Scientist: What surface of the target does this nanobody cover?

Colleague: Mainly a helix near the C-terminus and the loop leading into it, on a nucleotidyltransferase domain-containing protein from Candidatus Accumulibacter. Every structure and outcome here is predicted, and none rests on a binding measurement.

Scientist: The target sequence is: MFGHEQSRWDELLQVLRDTFQTNKDIHAAWYYGSVARGEDEPHSDLDIAVIAPDGRVDETVESVRQALREVEDRLYLSCSVVGLSPSDVARLSGGDDWWQNMARDAKILKGVGPEPYAAKLIRQSTKT

The starting nanobody is: QVQLQESGGGLVQAGGSLRLSCAASGSDSDIFAMDWDRQAPGKQRELVATILIGDYTKYADSVKGRFTISRDNAKNTVYLQMNSLKPEDTAVYYCNADVFTDGGEPEEYWGQGTQVTVSS

The two are predicted to dock like this:
């Protein structure tokens, strides 16, 4: 029966989707890394990126961490939460290695994916 | 289906001002981004200004400090305030919207354009 760890990841992901739907400061959210690739090990974190307005990133990340505390404790799982603003995305998407690796693996929790989001910030896609 | 309608174009003397409007209608769309583009005679279409969800804005270098993009979420309308207009601002101005989809790729819609003519 392989379901316990996978079932716990699925439950955590559903809690995240529900939490993010009600938070207007989260414009987009993604998970990535080994869990997203299906390569997770028992000690793996769920890697999460949230996009929030310039100037409200820290507050938004703290709100997410508070919302996750109960489910992390109950499921014996850990999340790693990275907050980004649109300014951060514009800067990182211009060749940053972490961004490229994250965007390759990313699965959507809320909004649009990392590549369409960044494309709108750094170049016009309207000529095609 | 989202429909976009531009308005506010016209003829203006250099140094003058115009305000363009783009009203979105046609569904209860979640709009990720709205842009103003322009196309002058003999030139390729270029981005003028963009406003994203969360009110992040970006401008072409040629209009920074003179043009301001803004939105009224209650009216689903985006504006372009154009000040200190120059003859080289003469173009057809197009509104564009990117709308959220379930698949993670936004769907793009265009207006029909409004003419702005700046005389010397």
């Amino acid at each position: 029966m392989f379901g316990h760890e996978q079932s716990r990841w699925d439950e955590l992901l559903q809690v995240l989707r529900d939490t993010f739907q009600t938070n207007k400061d989260i414009h987009a959210a993604w998970y990535y890394g080994s869990v997203a690739r299906g390569e997770d090990e028992p000690h793996s974190d769920l890697d999460i990126a949230v996009i929030a307005p310039d100037g409200r990133v820290d507050e938004t990340v703290e709100s997410v961490r508070q919302a996750l505390r109960e489910v992390e404790d109950r499921l014996y799982l850990s999340c790693s939460v990275v907050g980004l603003s649109p300014s951060d995305v514009a800067r990182l998407s211009g060749g940053d290695d972490w961004w490229q690796n994250m965007a390759r693996d990313a699965k959507i929790l809320k909004g649009v994916g990392p590549e369409p989001y960044a494309a709108k910030l750094i170049r016009q896609s309207t000529k095609t | 289906q989202v429909q976009l309608q531009e308005s506010g174009g016209g003829l203006v003397q250099a140094g003058g001002s115009l305000r363009l409007s783009c009203a979105a209608s046609g569904s209860d769309s979640d709009i990720f981004a709205m842009d103003w583009d322009r196309q002058a005679p003999g030139k390729q279409r270029e981005l003028v200004a963009t406003i994203l969800i969360g009110d992040y804005t970006k401008y072409a270098d040629s209009v920074k400090g003179r043009f301001t993009i803004s939105r009224d979420n209650a009216k689903n309308t985006v504006y372009l305030q154009m000040n200190s207009l120059k003859p080289e601002d003469t173009a057809v101005y197009y509104c564009n919207a990117d709308v959220f989809t379930d698949g993670g790729e936004p769907e793009e819609y265009w207006g029909q354009g409004t003419q702005v003519t700046v005389s010397s």

Both are numbered sequentially, without an antibody scheme. How does a nanobody candidate with F100W+G104S+P106L fare?

Colleague: It ranks far lower than the start, our incumbent. Originally, these CDR3 residues follow the target's loop into the helix: F100 lies against target G111 and V112, G104 shares a backbone hydrogen bond with target G113, and P106 meets target P116. The candidate has no reliable placement. Extra bulk or lost glycine flexibility may be responsible, but no single substitution can be blamed.

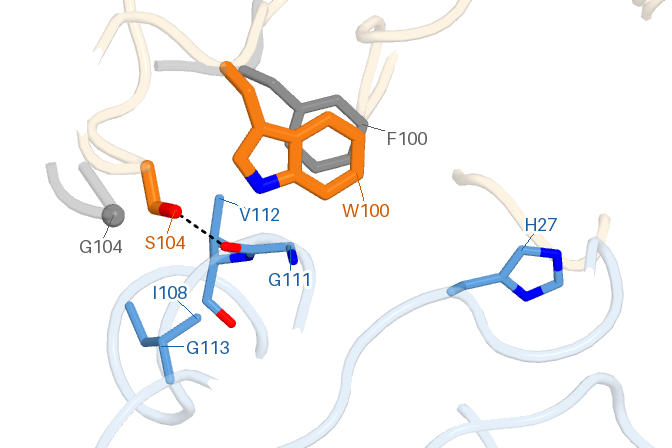
F100W+G104S near target G111, V112 and G113, with old side chains gray, new ones orange and target residues blue. Each close-up shows one of several predicted models, with close polar atoms joined by dashes; the discussion ignores those that don't recur across predictions.

Scientist: What about F32W, in CDR1?

Colleague: Predicted affinity is essentially unchanged, so the incumbent stays. Tryptophan covers target V112, Y117 and K120, as phenylalanine does. Elsewhere, binder L52 loses contact with target K120, and binder G104 loses its hydrogen bond.

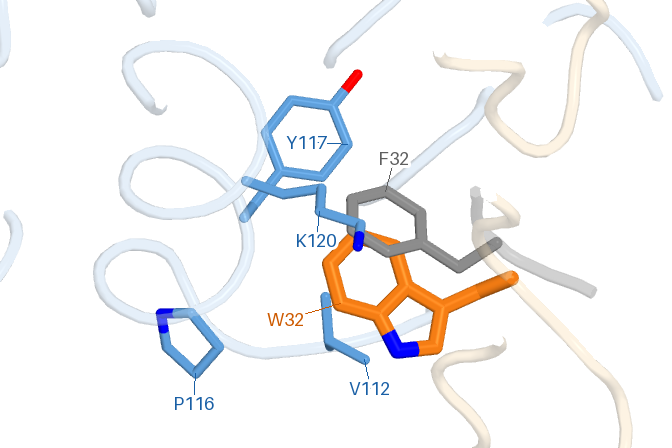
F32W beside target V112, Y117 and K120.

Scientist: And D35N+F100R?

Colleague: That pair is predicted to diminish binding sharply. The incumbent's D35, in CDR1, forms a salt bridge with target K120. Asparagine removes that negative charge, while arginine replaces the ring lying on the target's loop. Either could hurt, and the modelled complex is too uncertain to show new contacts.

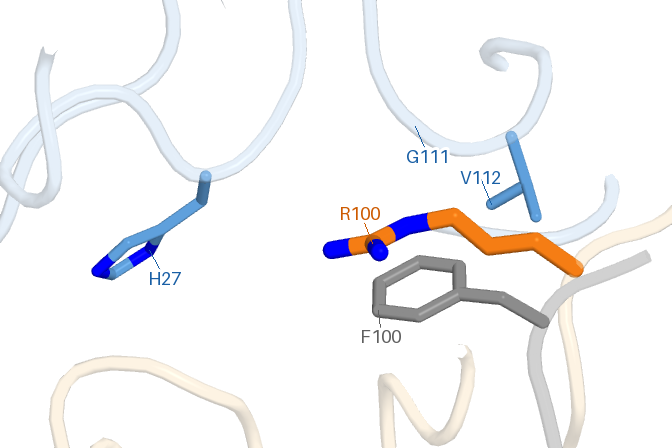
F100R near target H27, G111 and V112.

Scientist: What does K58I+F100Y+D102E do?

Colleague: It ranks higher and becomes the incumbent. In CDR2, I58 keeps lysine's contact with target L121 but gives up a hydrogen bond to that residue's backbone. Y100 still covers target G111 and V112, and E102 grazes target L109, where aspartate has no steady partner. Isoleucine against leucine is a plausible hydrophobic match, though the three substitutions share the credit.

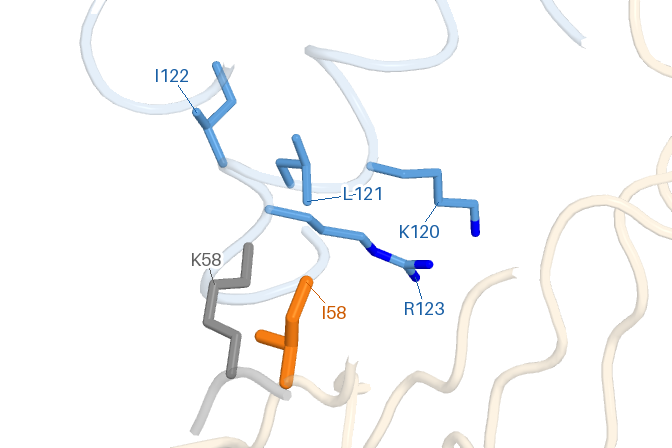
K58I beside target L121 and its neighbours.

Scientist: How about F32M+D35P+I58T?

Colleague: Predicted affinity decreases steeply, and no dependable pose emerges. The candidate gives up the ring against target Y117, the aspartate now bridging target K120 and R123, and some hydrophobic surface against target L121. Proline may also distort the nanobody's backbone.

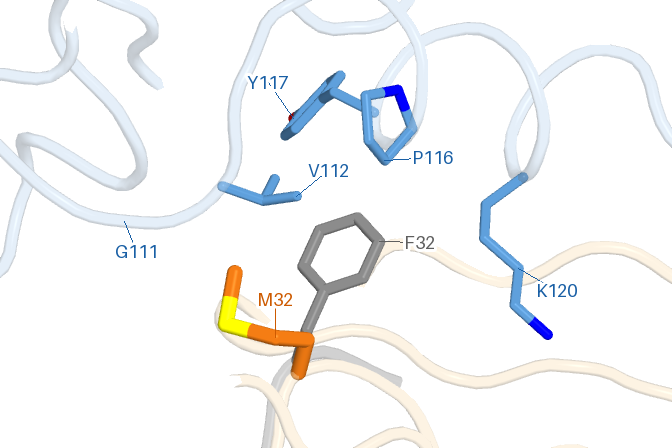
F32M, overlaid on the incumbent's pose, near target V112, Y117 and K120.

Scientist: What happens with G54D?

Colleague: It ranks far lower. Binder G54, in CDR2, only brushes target H27, and with aspartate the nanobody cannot be placed reliably. So light a contact explains little; perhaps this turn needs glycine's flexibility or cannot accommodate a charge.

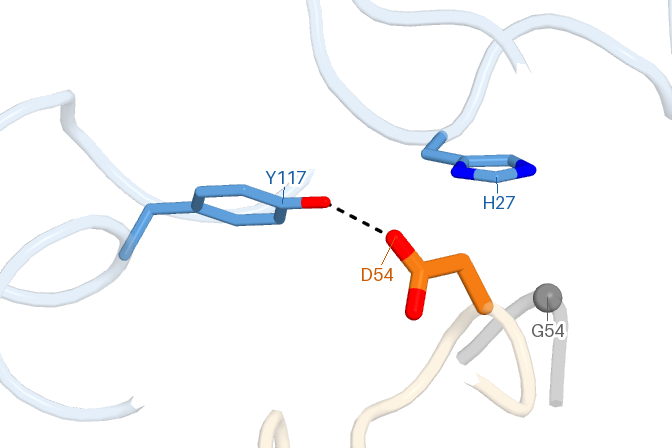
G54D near target H27 and Y117.

Scientist: And F32W+I53L?

Colleague: Together they are predicted to boost binding, and both carry forward. W32 retains target V112, Y117 and K120. Where I53 in CDR2 only skims target H27, L53 rests against it and hydrogen-bonds to it through the binder's backbone. Binder L52 also gains target Y117. Since F32W alone is neutral in the starting design, leucine may be the contributor, but the backgrounds differ.

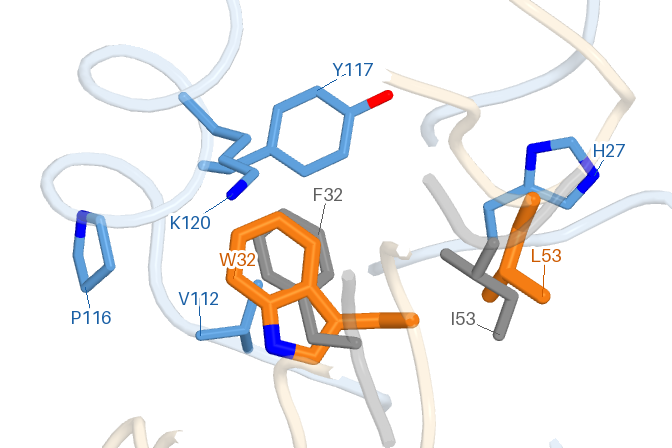
F32W+I53L with target H27, V112, Y117 and K120.

Scientist: What comes of D98S+P106V, in CDR3?

Colleague: Predicted affinity increases, making this the incumbent. Position 98 trades a salt bridge with target K120 for a hydrogen bond, and valine takes over proline's contact with target P116. With binder D35 nearby, the lysine may be adequately served by a neutral partner here, although neither substitution is isolated.

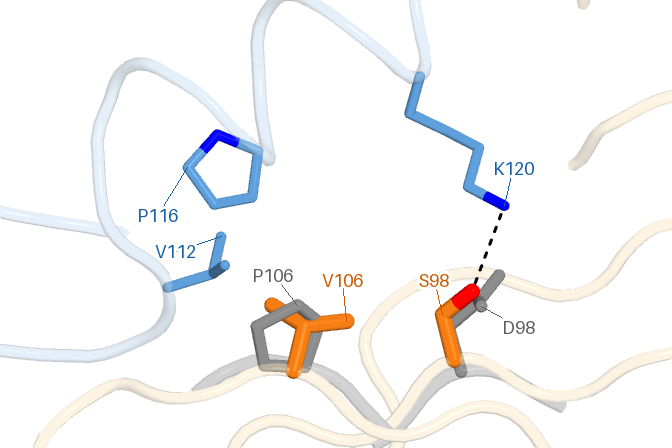
D98S+P106V beside target V112, P116 and K120.

Scientist: How does Y100R compare?

Colleague: It ranks far below the incumbent. Arginine still reaches target G111 and V112, and binder V106 gains target V112, but binder L52 loses target L121 and binder L53 loses target H27. I infer that this uncharged stretch of loop suits a phenylalanine or tyrosine ring better than a flexible, charged chain.

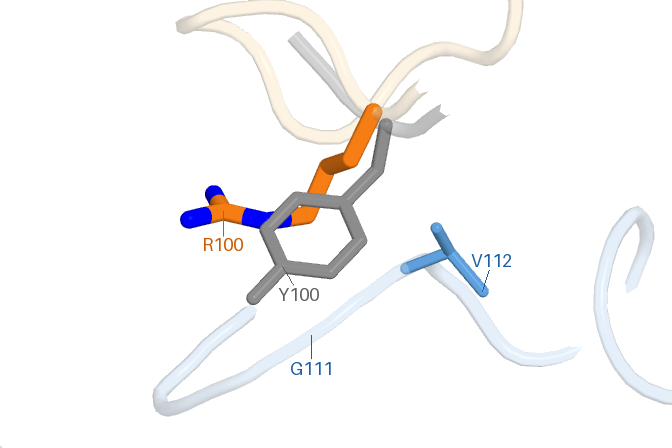
Y100R against target G111 and V112.

Scientist: What about D28T+L53I?

Colleague: The ranking hardly moves, and neither is kept. Position 28, in CDR1, has no steady target contact either way, and isoleucine meets target H27 as leucine does. Binder W32 gains target P116 and binder L52 gains target K120, without evident benefit.

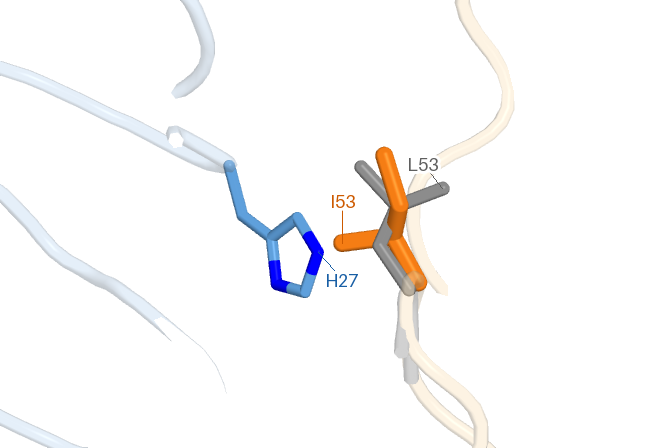
L53I beside target H27.

Scientist: And L53M+S98Y?

Colleague: Predicted affinity decreases greatly, leaving no trustworthy pose. The incumbent has L53 against target H27 and S98 hydrogen-bonded to target K120. Tyrosine may be too large for a spot that accepts aspartate or serine, though methionine could contribute too.

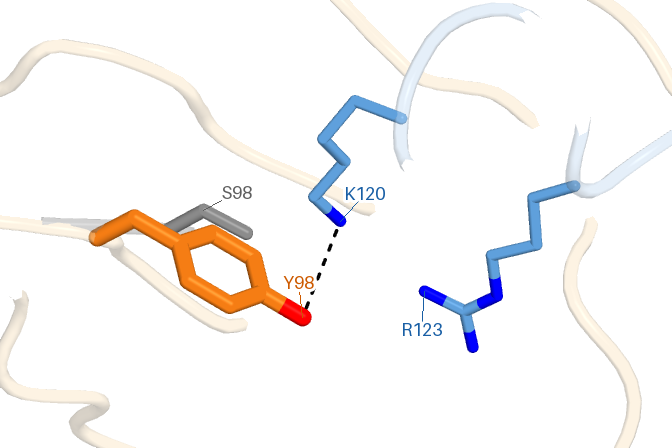
S98Y near target K120 and R123.

Scientist: What does L53I+V99T give?

Colleague: About the same rank, so the incumbent holds. Isoleucine preserves the contact with target H27, while position 99, in CDR3, has no steady partner before or after. Again, binder W32 picks up target P116 and binder L52 picks up target K120.

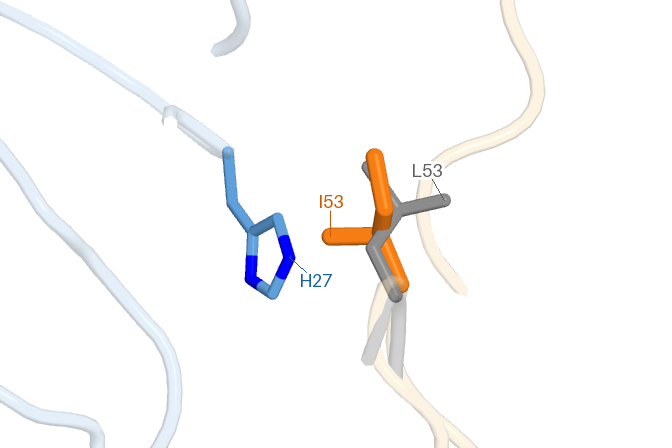
L53I next to target H27.

Scientist: How about N96P+E108G?

Colleague: These CDR3 substitutions are predicted to diminish binding severely. In the incumbent, N96 lightly touches target K120 and E108 forms a salt bridge with it. The candidate's placement is uncertain. Losing that charge could matter, as could disturbing the backbone with proline and glycine.

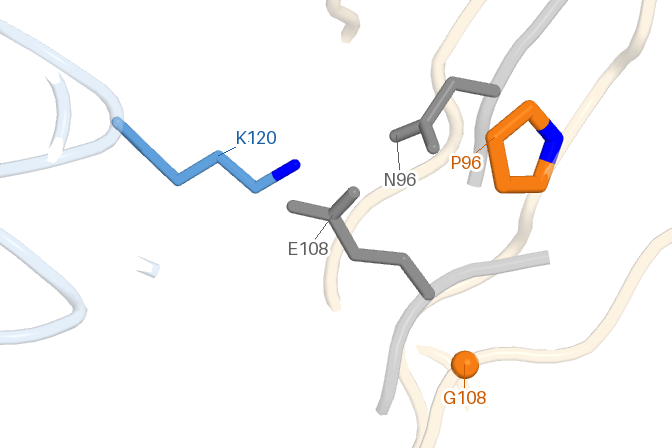
N96P+E108G around target K120.

Scientist: And V99T alone?

Colleague: It ranks higher and takes over as incumbent. Neither valine nor threonine holds a steady target contact, so the contacts do not explain the gain. Because adding L53I leaves only a tie with the same earlier incumbent, leucine appears preferable at 53 in this setting.

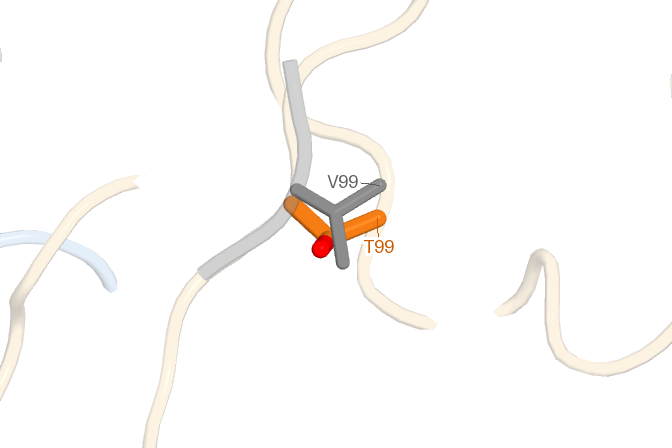
V99T, with no target residue close enough to draw.

Scientist: What about Y56W, in CDR2?

Colleague: Predicted affinity decreases, so tyrosine stays. Y56 sits against target P86 and L121; tryptophan keeps both and adds target S87. The larger ring may fit less comfortably, or tyrosine's hydroxyl may be missed. Touching more residues need not improve a design.

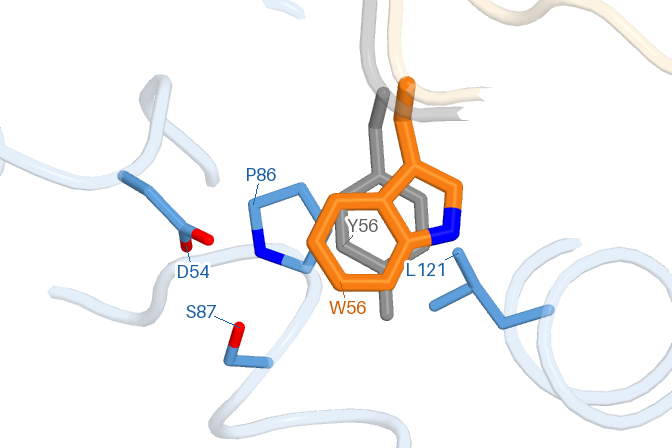
Y56W near target P86, S87 and L121.

Scientist: Which design is best overall?

Colleague: The one carrying F32W+I53L+K58I+D98S+V99T+F100Y+D102E+P106V. It ranks far higher than the start, and its interface is predicted with confidence.

Its sequence is: QVQLQESGGGLVQAGGSLRLSCAASGSDSDIWAMDWDRQAPGKQRELVATILLGDYTIYADSVKGRFTISRDNAKNTVYLQMNSLKPEDTAVYYCNASTYTEGGEVEEYWGQGTQVTVSS

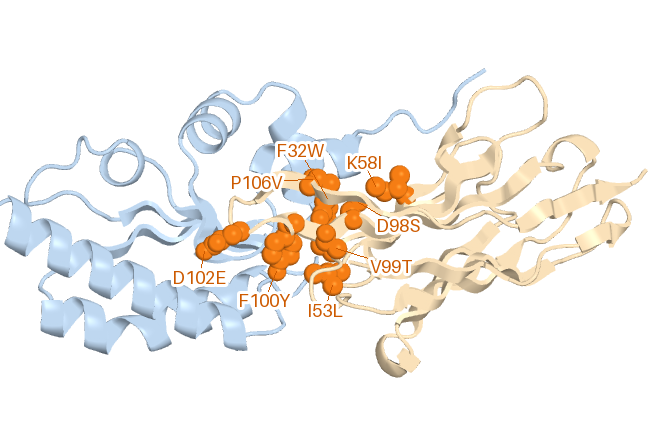
The whole final complex, with the target pale blue, the binder pale orange and side chains that differ from the start as orange spheres.

Scientist: So what does this target want from a binder?

Colleague: The predictions favor acidic and small polar partners around target K120 and R123. Binder D35 bridges both, E108 pairs with the lysine, framework D37 pairs with the arginine, and S98 adds a hydrogen bond to the lysine.

Around that centre, they favor aromatic and aliphatic side chains: W32 on target V112, Y117 and K120; Y100 on target G111 and V112; and V106 on target P116. Binder L52, Y56 and I58 gather around target L121, while L53 meets target H27. Binder G104 supplies a backbone hydrogen bond to target G113, and threonine is favored at 99 without a steady contact.

They disfavor arginine at binder position 100, aspartate at 54 and, less strongly, tryptophan at 56. Removing the acids at 35 or 108, putting proline at 35 or 96, and adding bulk at 98 or 104 also look risky, though those warnings come only from combined substitutions.